# Variants of an antibody Fv against a Bacteroidaceae lipocalin-like domain-containing protein

The target is a lipocalin-like domain-containing protein from Bacteroidaceae: MKLFTYTLILLYFYIFSSCKGDSSNSAPFDGVFVTESGIKFELKEDSTTLILFDDTLNYEGVWSIHHTNESEYANIEFAGKPDYYYLKDKKIYRSKREMESDWMGTKIQYLN

The starting Fv, numbered sequentially along each chain: VH: QVQLVQSGAEVKKPGASVKVSCKASGYDFKKAQYHWVRQAPGQGLEWMGYINPTSGYTKYNEKFKGKATMTSDTSASTAYMELSSLRSDDTAVYYCARSKLKYNYFDYWGQGTTVTVSS VL: DIVMTQSPSTLSASVGDRVTITCKASQSIDGNLAWYQQKPGKAPKLLISDASKLQSGVPSRFSGSGSGTEFTLTISSLQPDDFATYFCQQHETFPLTFGQGTKLEIK

Backbone model:
Amino acid sequence: MKLFTYTLILLYFYIFSSCKGDSSNSAPFDGVFVTESGIKFELKEDSTTLILFDDTLNYEGVWSIHHTNESEYANIEFAGKPDYYYLKDKKIYRSKREMESDWMGTKIQYLN
Amino acid sequence: QVQLVQSGAEVKKPGASVKVSCKASGYDFKKAQYHWVRQAPGQGLEWMGYINPTSGYTKYNEKFKGKATMTSDTSASTAYMELSSLRSDDTAVYYCARSKLKYNYFDYWGQGTTVTVSS
Amino acid sequence: DIVMTQSPSTLSASVGDRVTITCKASQSIDGNLAWYQQKPGKAPKLLISDASKLQSGVPSRFSGSGSGTEFTLTISSLQPDDFATYFCQQHETFPLTFGQGTKLEIK
């Protein structure tokens, strides 16, 4: 039953992601979203974050708006770690190079 | 009008501590982040760290961990930086500077506080 | 840490001259660069953010350009009020870092 539950959750996210995919929005990045693998992010209006990997493990961090010549992106920093995440156009990336080339981005879905 | 007013100059002996204040006015104190920037005599600018007054989150330049402690008092609209175990090479002007939430450039600066450490 | 290197260290120019100050980052910072003006005994003043975004109240003779690792601050017609030291600052990643400064001296 756990595998069936995970399959329904993944399908649910894919369906909502398809329905809520709007490529026209560029900012703000504030809100609560979830990745395809179930990691939940909260980007708060006060520039802080909460990142949940499961019910018992979380990370606190900060985020900021960064600028290219053509667009904005969010840079997300885990609490005190050097690992940065790059959020642009409803995808999250592990490196700036991947973000700039739109390569290997993980789709996210904002929650209500 | 946005303003940051810092506490006055301090003369300290080696081993002492000093707490510099930075009082904000003309805006909602919680709608900004408060950075501290050092300028030694005849030198450039050196970022020391910041505090987010809503969350209490701090980030320090590794160079100043254990030397500087940054705090804030939202009810007083004031940010603070305490320097401990002062040495003569801590002699500098210390600026507070603000950034808007989510940004890391400094749109307003305090007038600076000169800290002189001499035996 | 991202090292910011300014050139020249000192620049002498006359009123009316076009002046260019360069700032180089040790790695790409995209457009995440700010410029500050500091007069003797005073706090720095923000001129430009995001490489080219002129701040409110800053004269239009100031402009910024660049992306990646190389950036310029240009004063199109130098005025007596522009005598100061200029600093760049990257706002791409922590720790935030400044260039060492360029002292602009008016002949």

Every structure and effect described here comes from a computational prediction, not from measurement.

## Light-chain G31A

Light-chain G31A, in CDR-L1, gives a predicted gain. Gly31 makes a backbone-to-backbone hydrogen bond with target His67. Alanine keeps it and rests its methyl group against target Thr68. The added packing probably helps, as may a less flexible loop. This variant becomes the reference.

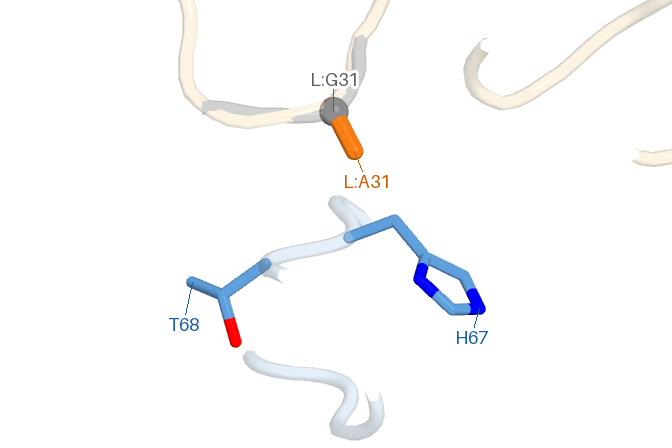
Light-chain G31A beside target His67 and Thr68, with the old side chain gray, the new one orange and target residues blue. These views use one predicted model apiece and draw its polar contacts as dashes; the discussion ignores those that don't recur across predictions.

## Heavy-chain L101T

A predicted loss follows heavy-chain L101T in CDR-H3, so leucine stays. Both residues lie against target Asp46, and the contacts do not explain the difference. The shorter, more polar threonine may cover that surface less well.

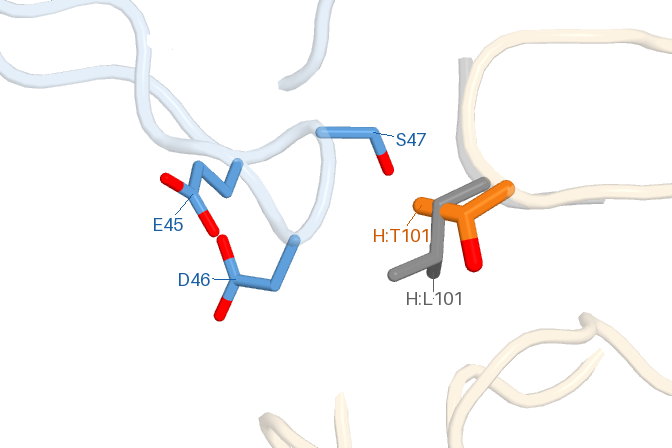
Heavy-chain L101T with target Glu45, Asp46 and Ser47.

## Light-chain A31Q

Light-chain A31Q produces a large predicted loss. Glutamine retains the backbone bond to target His67 and the contact with Thr68, and even adds a hydrogen bond to the Asn69 backbone. These contacts suggest no penalty, but a long polar side chain may be hard to accommodate where the backbones approach so closely. The reference keeps Ala31.

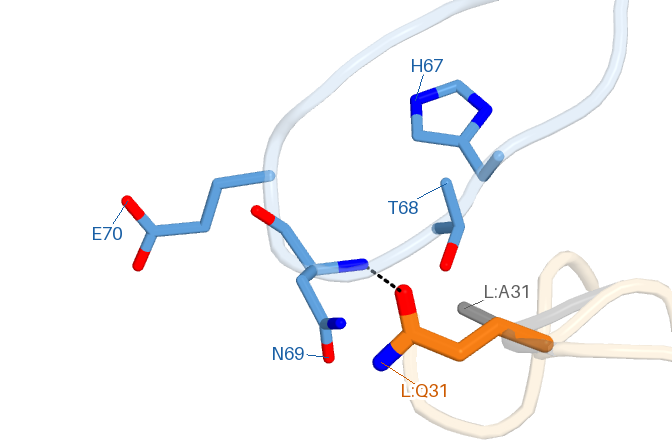
Light-chain A31Q with target His67, Thr68, Asn69 and Glu70.

## Light-chain D30M

With light-chain D30M, in CDR-L1, the result is a predicted gain. The aspartate touches target Thr68, hydrogen-bonds to Tyr73 and forms a salt bridge with Lys96, but it also sits near the negative charge of Glu100. Methionine gives up the polar bonds and lies along target Tyr73, Lys96 and Glu100. Relief of charge repulsion plausibly outweighs what is lost. The change is carried forward.

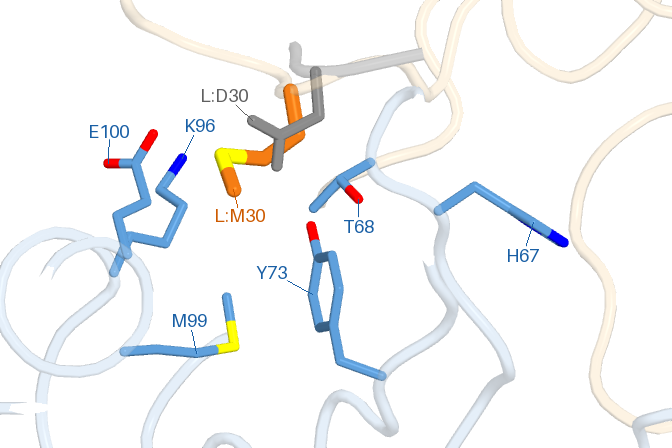
Light-chain D30M among target Thr68, Tyr73, Lys96 and Glu100.

## Light-chain S28Q

Light-chain S28Q leaves the prediction essentially unchanged. This CDR-L1 position bonds to target Lys96 through its backbone in either case, and glutamine adds a hydrogen bond to target Glu100. That bond may barely repay the cost of displacing water and ordering a flexible side chain. Ser28 stays.

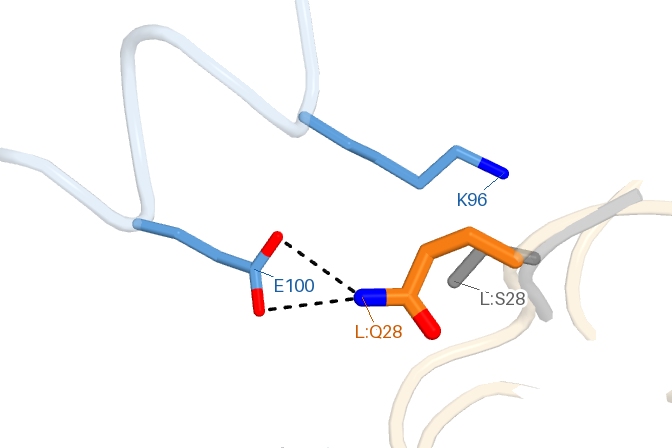
Light-chain S28Q with target Lys96 and Glu100.

## Heavy-chain N52L

Heavy-chain N52L, in CDR-H2, brings a predicted gain. Asparagine hydrogen-bonds to the backbone of target Asp46, whereas leucine settles against target Ser47. The surroundings adjust too: heavy-chain Gln33 now hydrogen-bonds to Ser47 and heavy-chain Lys102 packs against target Asp30, while heavy-chain Thr54 loses contact with Asp46. A nonpolar side chain may seat this region better. Leu52 joins light-chain Met30 and Ala31 in the reference.

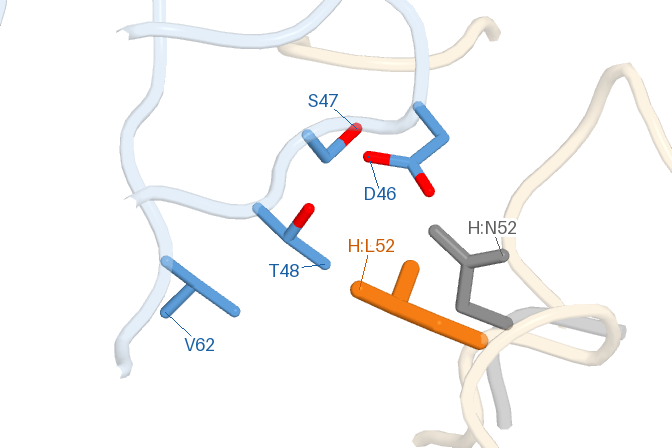
Heavy-chain N52L with target Asp46, Ser47, Thr48 and Val62.

## Light-chain E92I

Light-chain E92I, in CDR-L3, registers a predicted loss and is not kept. Glutamate hydrogen-bonds to target His66 and Tyr73, forms a salt bridge with Lys96, and bonds through its backbone to Asn75. Isoleucine offers only a bond from its backbone to His66. Nearby, light-chain Met30 gains packing while light-chain Ala31 loses it. Removal of the polar network is the likeliest cause.

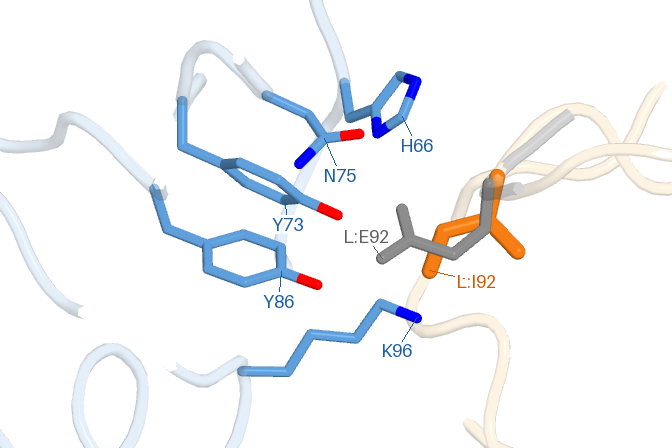
Light-chain E92I with target His66, Tyr73, Asn75 and Lys96.

## Light-chain N32H

For light-chain N32H, in CDR-L1, the predicted loss is large. Asparagine sits against target His66 and hydrogen-bonds to Tyr73 and the His67 backbone. The histidine variant cannot be placed reliably on the target, so its contacts are unknown. A bulkier ring may be unable to match the amide's bonding geometry. Asn32 is retained.

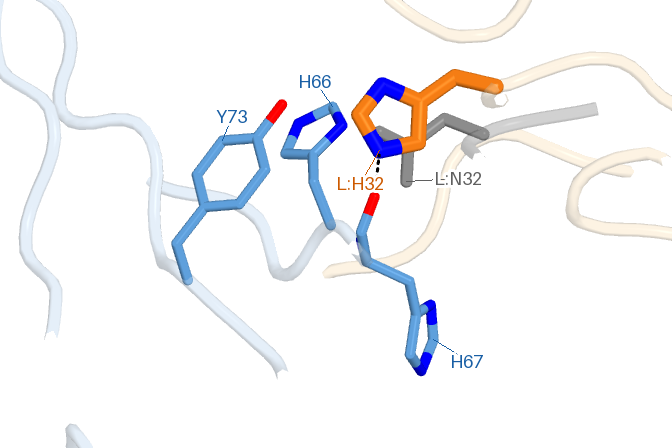
Light-chain N32H with target His66, His67 and Tyr73.

## Heavy-chain K102G

Heavy-chain K102G, in CDR-H3, leads to a predicted loss. Lysine forms a salt bridge with target Asp30 and packs against that residue, Ser47, Trp63 and Ile65. Glycine preserves only the backbone hydrogen bonds to Ser47 and Ile65. The side chain appears to matter, though this change removes charge and packing together. Lys102 stays.

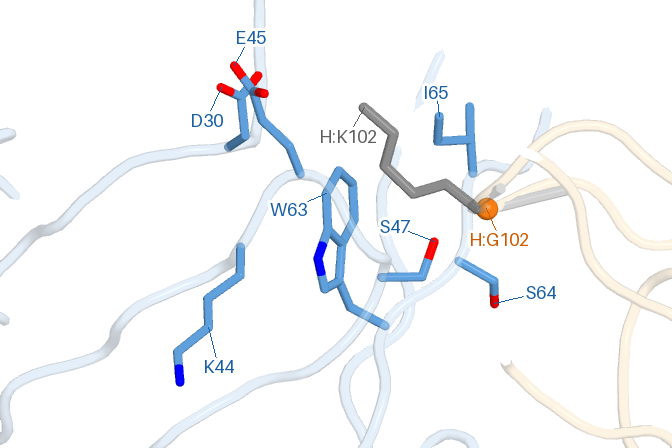
Heavy-chain K102G with target Asp30, Ser47, Trp63 and Ile65.

## Light-chain D50I

Light-chain D50I, in CDR-L2, is predicted to be about neutral. Aspartate and isoleucine both touch target His67, suggesting that this contact needs no charge. Heavy-chain Lys102 loses its packing against target Asp30 at no evident cost. The reference keeps Asp50.

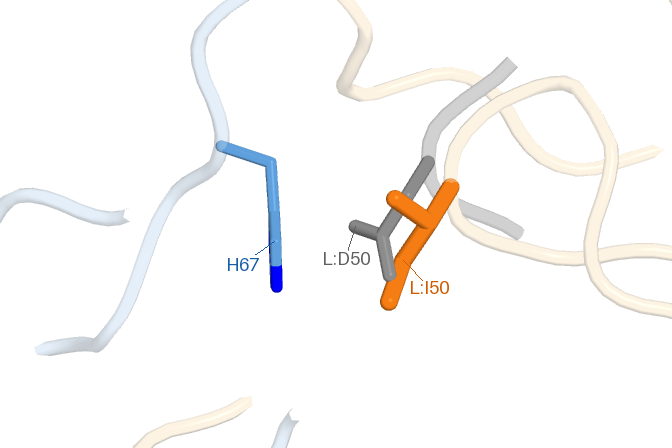
Light-chain D50I beside target His67.

## Light-chain A31L

The change light-chain A31L yields a predicted loss. In the current reference, alanine touches target Thr68 and Asn69 and keeps its backbone bond to His67. Leucine retains all of this and also presses against His67. Light-chain Met30 picks up target Thr68, and heavy-chain Lys102 loses its packing against target Asp30. Since glutamine also fares poorly here, the site seems to favor a small side chain over extra contact. Ala31 remains.

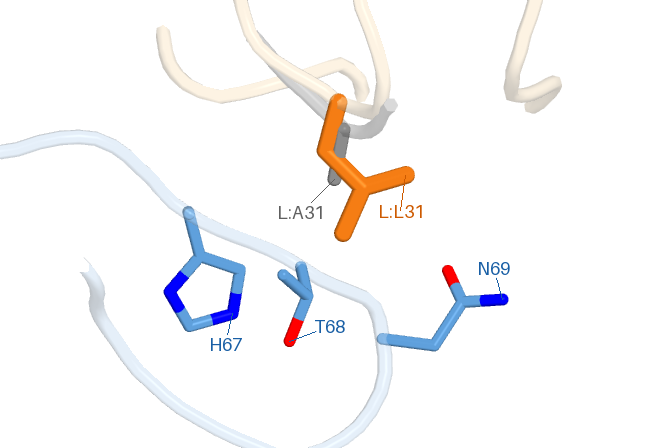
Light-chain A31L with target His67, Thr68 and Asn69.

## Light-chain E92W

A large predicted loss accompanies light-chain E92W. Tryptophan still hydrogen-bonds to target Tyr73 and leans on Lys96, but the salt bridge and the bonds to His66 and Asn75 disappear. CDR-L1 packing shifts as it does with isoleucine. Both replacements point to a need for glutamate's polar network, and the bulky indole may add strain. Glu92 stays.

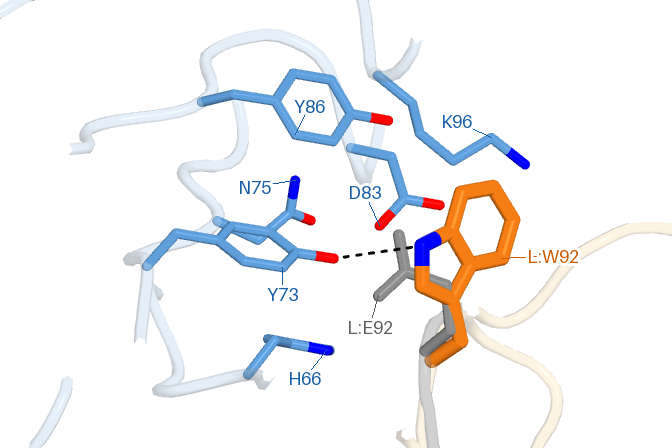
Light-chain E92W with target His66, Tyr73, Asn75 and Lys96.

## Heavy-chain K102N

Heavy-chain K102N comes out as a predicted loss. Asparagine keeps the backbone bonds and the packing against target Ser47, Trp63 and Ile65, and adds hydrogen bonds to Ser47 and the Glu45 backbone. Like glycine, however, it has no contact with target Asp30. This suggests that the salt bridge is an important part of what lysine provides, and Lys102 is retained.

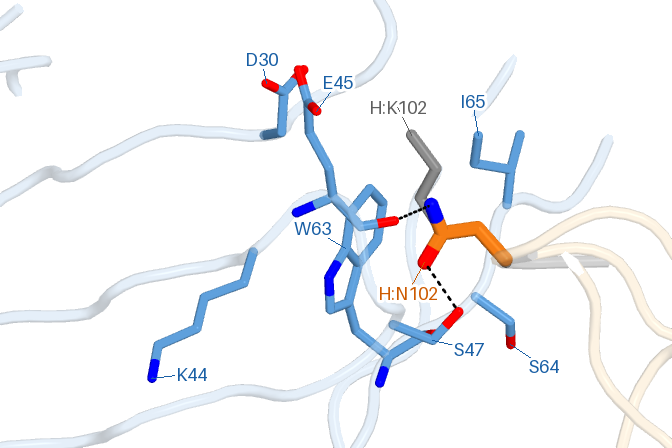
Heavy-chain K102N with target Asp30, Glu45, Ser47, Trp63 and Ile65.

## Light-chain M30T

Light-chain M30T makes little predicted difference. Threonine keeps contact with target Tyr73 and Lys96, trades Glu100 for Thr68, and hydrogen-bonds to Tyr73 and the His67 backbone. The backbone of light-chain Gly66 also gains a bond to target Asn69. That such different neutral residues perform alike supports charge removal as the benefit of replacing aspartate. Met30 stays in the reference.

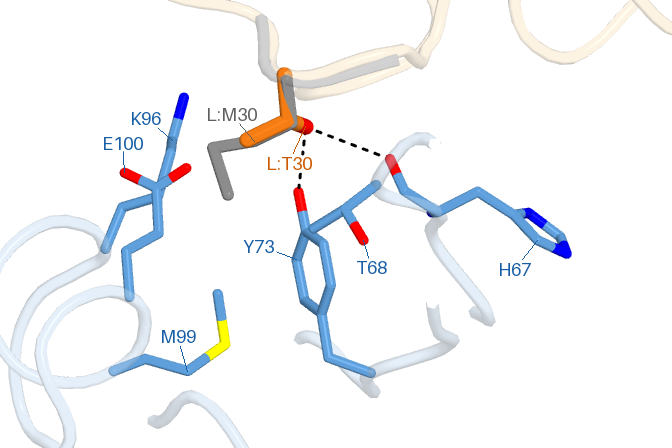
Light-chain M30T with target His67, Thr68, Tyr73, Lys96 and Glu100.

## Heavy-chain Y103H

The prediction holds roughly level with heavy-chain Y103H, in CDR-H3. Either ring rests on target Ile65, so the smaller imidazole seems sufficient for this contact. The change is not adopted.

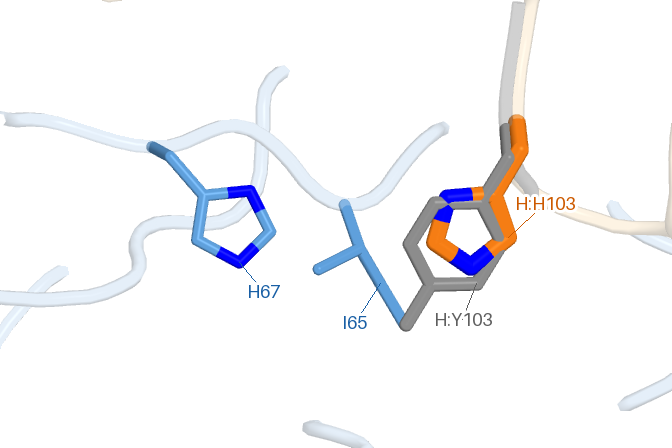
Heavy-chain Y103H with target Ile65 and His67.

## Heavy-chain T58I

Heavy-chain T58I has no appreciable predicted effect. Neither residue makes a consistent contact with the target from this CDR-H2 position, which fits the flat result. Thr58 remains.

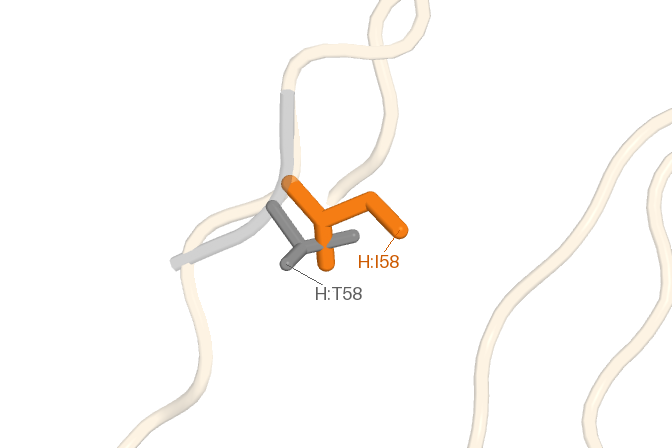
Heavy-chain T58I, with no target residue near enough to be drawn.

## Heavy-chain L52S

Heavy-chain L52S results in a predicted loss. Serine gives up leucine's packing against target Ser47 and only grazes Asp46, while heavy-chain Thr54 regains its contact with Asp46. Serine and asparagine both trail leucine, which suggests that nonpolar bulk is useful here. The reference keeps Leu52.

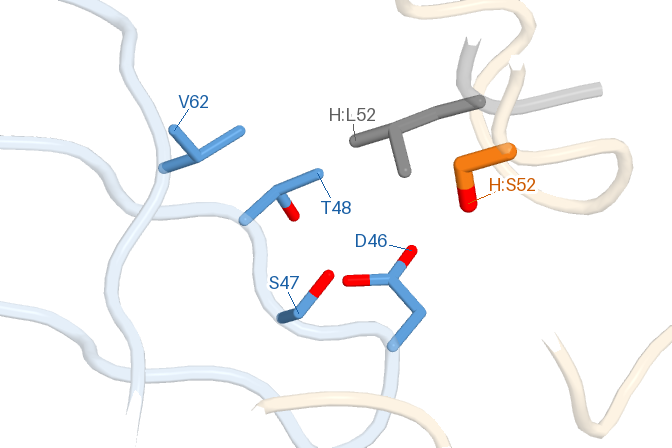
Heavy-chain L52S with target Asp46, Ser47, Thr48 and Val62.

## Heavy-chain Y103F

Neither a clear predicted gain nor a loss follows heavy-chain Y103F. Phenylalanine meets target Ile65 as tyrosine does, so the hydroxyl appears dispensable. As in several other neutral variants, heavy-chain Lys102 stops packing against target Asp30, so that packing alone probably matters little. Tyr103 stays.

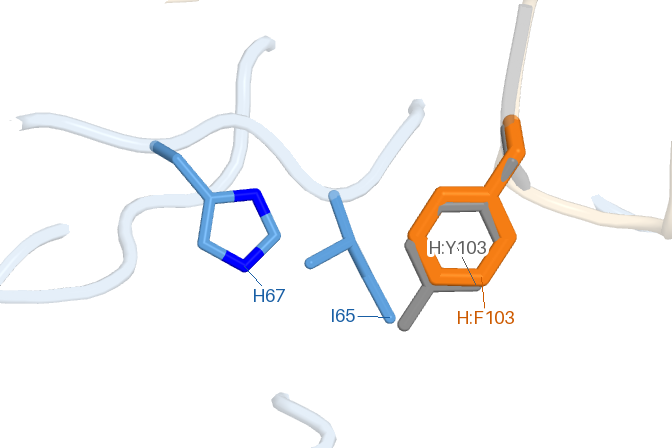
Heavy-chain Y103F with target Ile65 and His67.

## Light-chain D30M/G31A with heavy-chain N52L

The best design combines light-chain D30M/G31A with heavy-chain N52L. It shows a large predicted gain over the start, and its interface is modelled with confidence.

Its sequence: VH: QVQLVQSGAEVKKPGASVKVSCKASGYDFKKAQYHWVRQAPGQGLEWMGYILPTSGYTKYNEKFKGKATMTSDTSASTAYMELSSLRSDDTAVYYCARSKLKYNYFDYWGQGTTVTVSS VL: DIVMTQSPSTLSASVGDRVTITCKASQSIMANLAWYQQKPGKAPKLLISDASKLQSGVPSRFSGSGSGTEFTLTISSLQPDDFATYFCQQHETFPLTFGQGTKLEIK

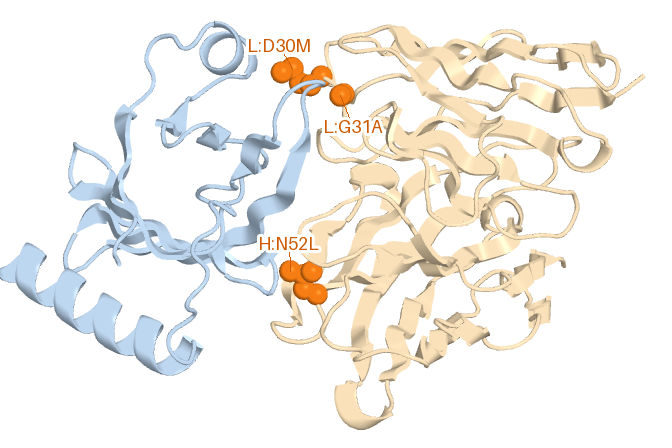
The final complex, with the target pale blue, the binder pale orange and the side chains that differ from the start as orange spheres.

## What the predictions favor

On the light chain, the predictions favor precise polar contacts around target His66, His67, Tyr73 and Lys96. Light-chain Asn32 supplies a compact amide, and light-chain Glu92 supplies hydrogen bonds and a salt bridge. Light-chain position 31 does best with alanine, small enough to sit beside target Thr68. Position 30 prefers a neutral residue, such as methionine or threonine, near target Glu100.

On the heavy chain, they favor Lys102, which pairs with the backbone of target Ile65 and reaches target Asp30 with its positive charge. Leucine is preferred at heavy-chain positions 52 and 101, against target Ser47 and Asp46 respectively. Heavy-chain position 103 accepts each ring tried, and the changes at heavy-chain 58 and light-chain 28 and 50 make little difference.

The predictions disfavor an acid at light-chain 30, larger side chains at light-chain 31 and 32, and hydrophobic replacements for light-chain Glu92. They also disfavor small polar residues in place of heavy-chain Leu52 or Leu101, and short uncharged ones in place of heavy-chain Lys102. Extra hydrogen bonds alone are a poor guide on this surface, where size and charge appear to count for more.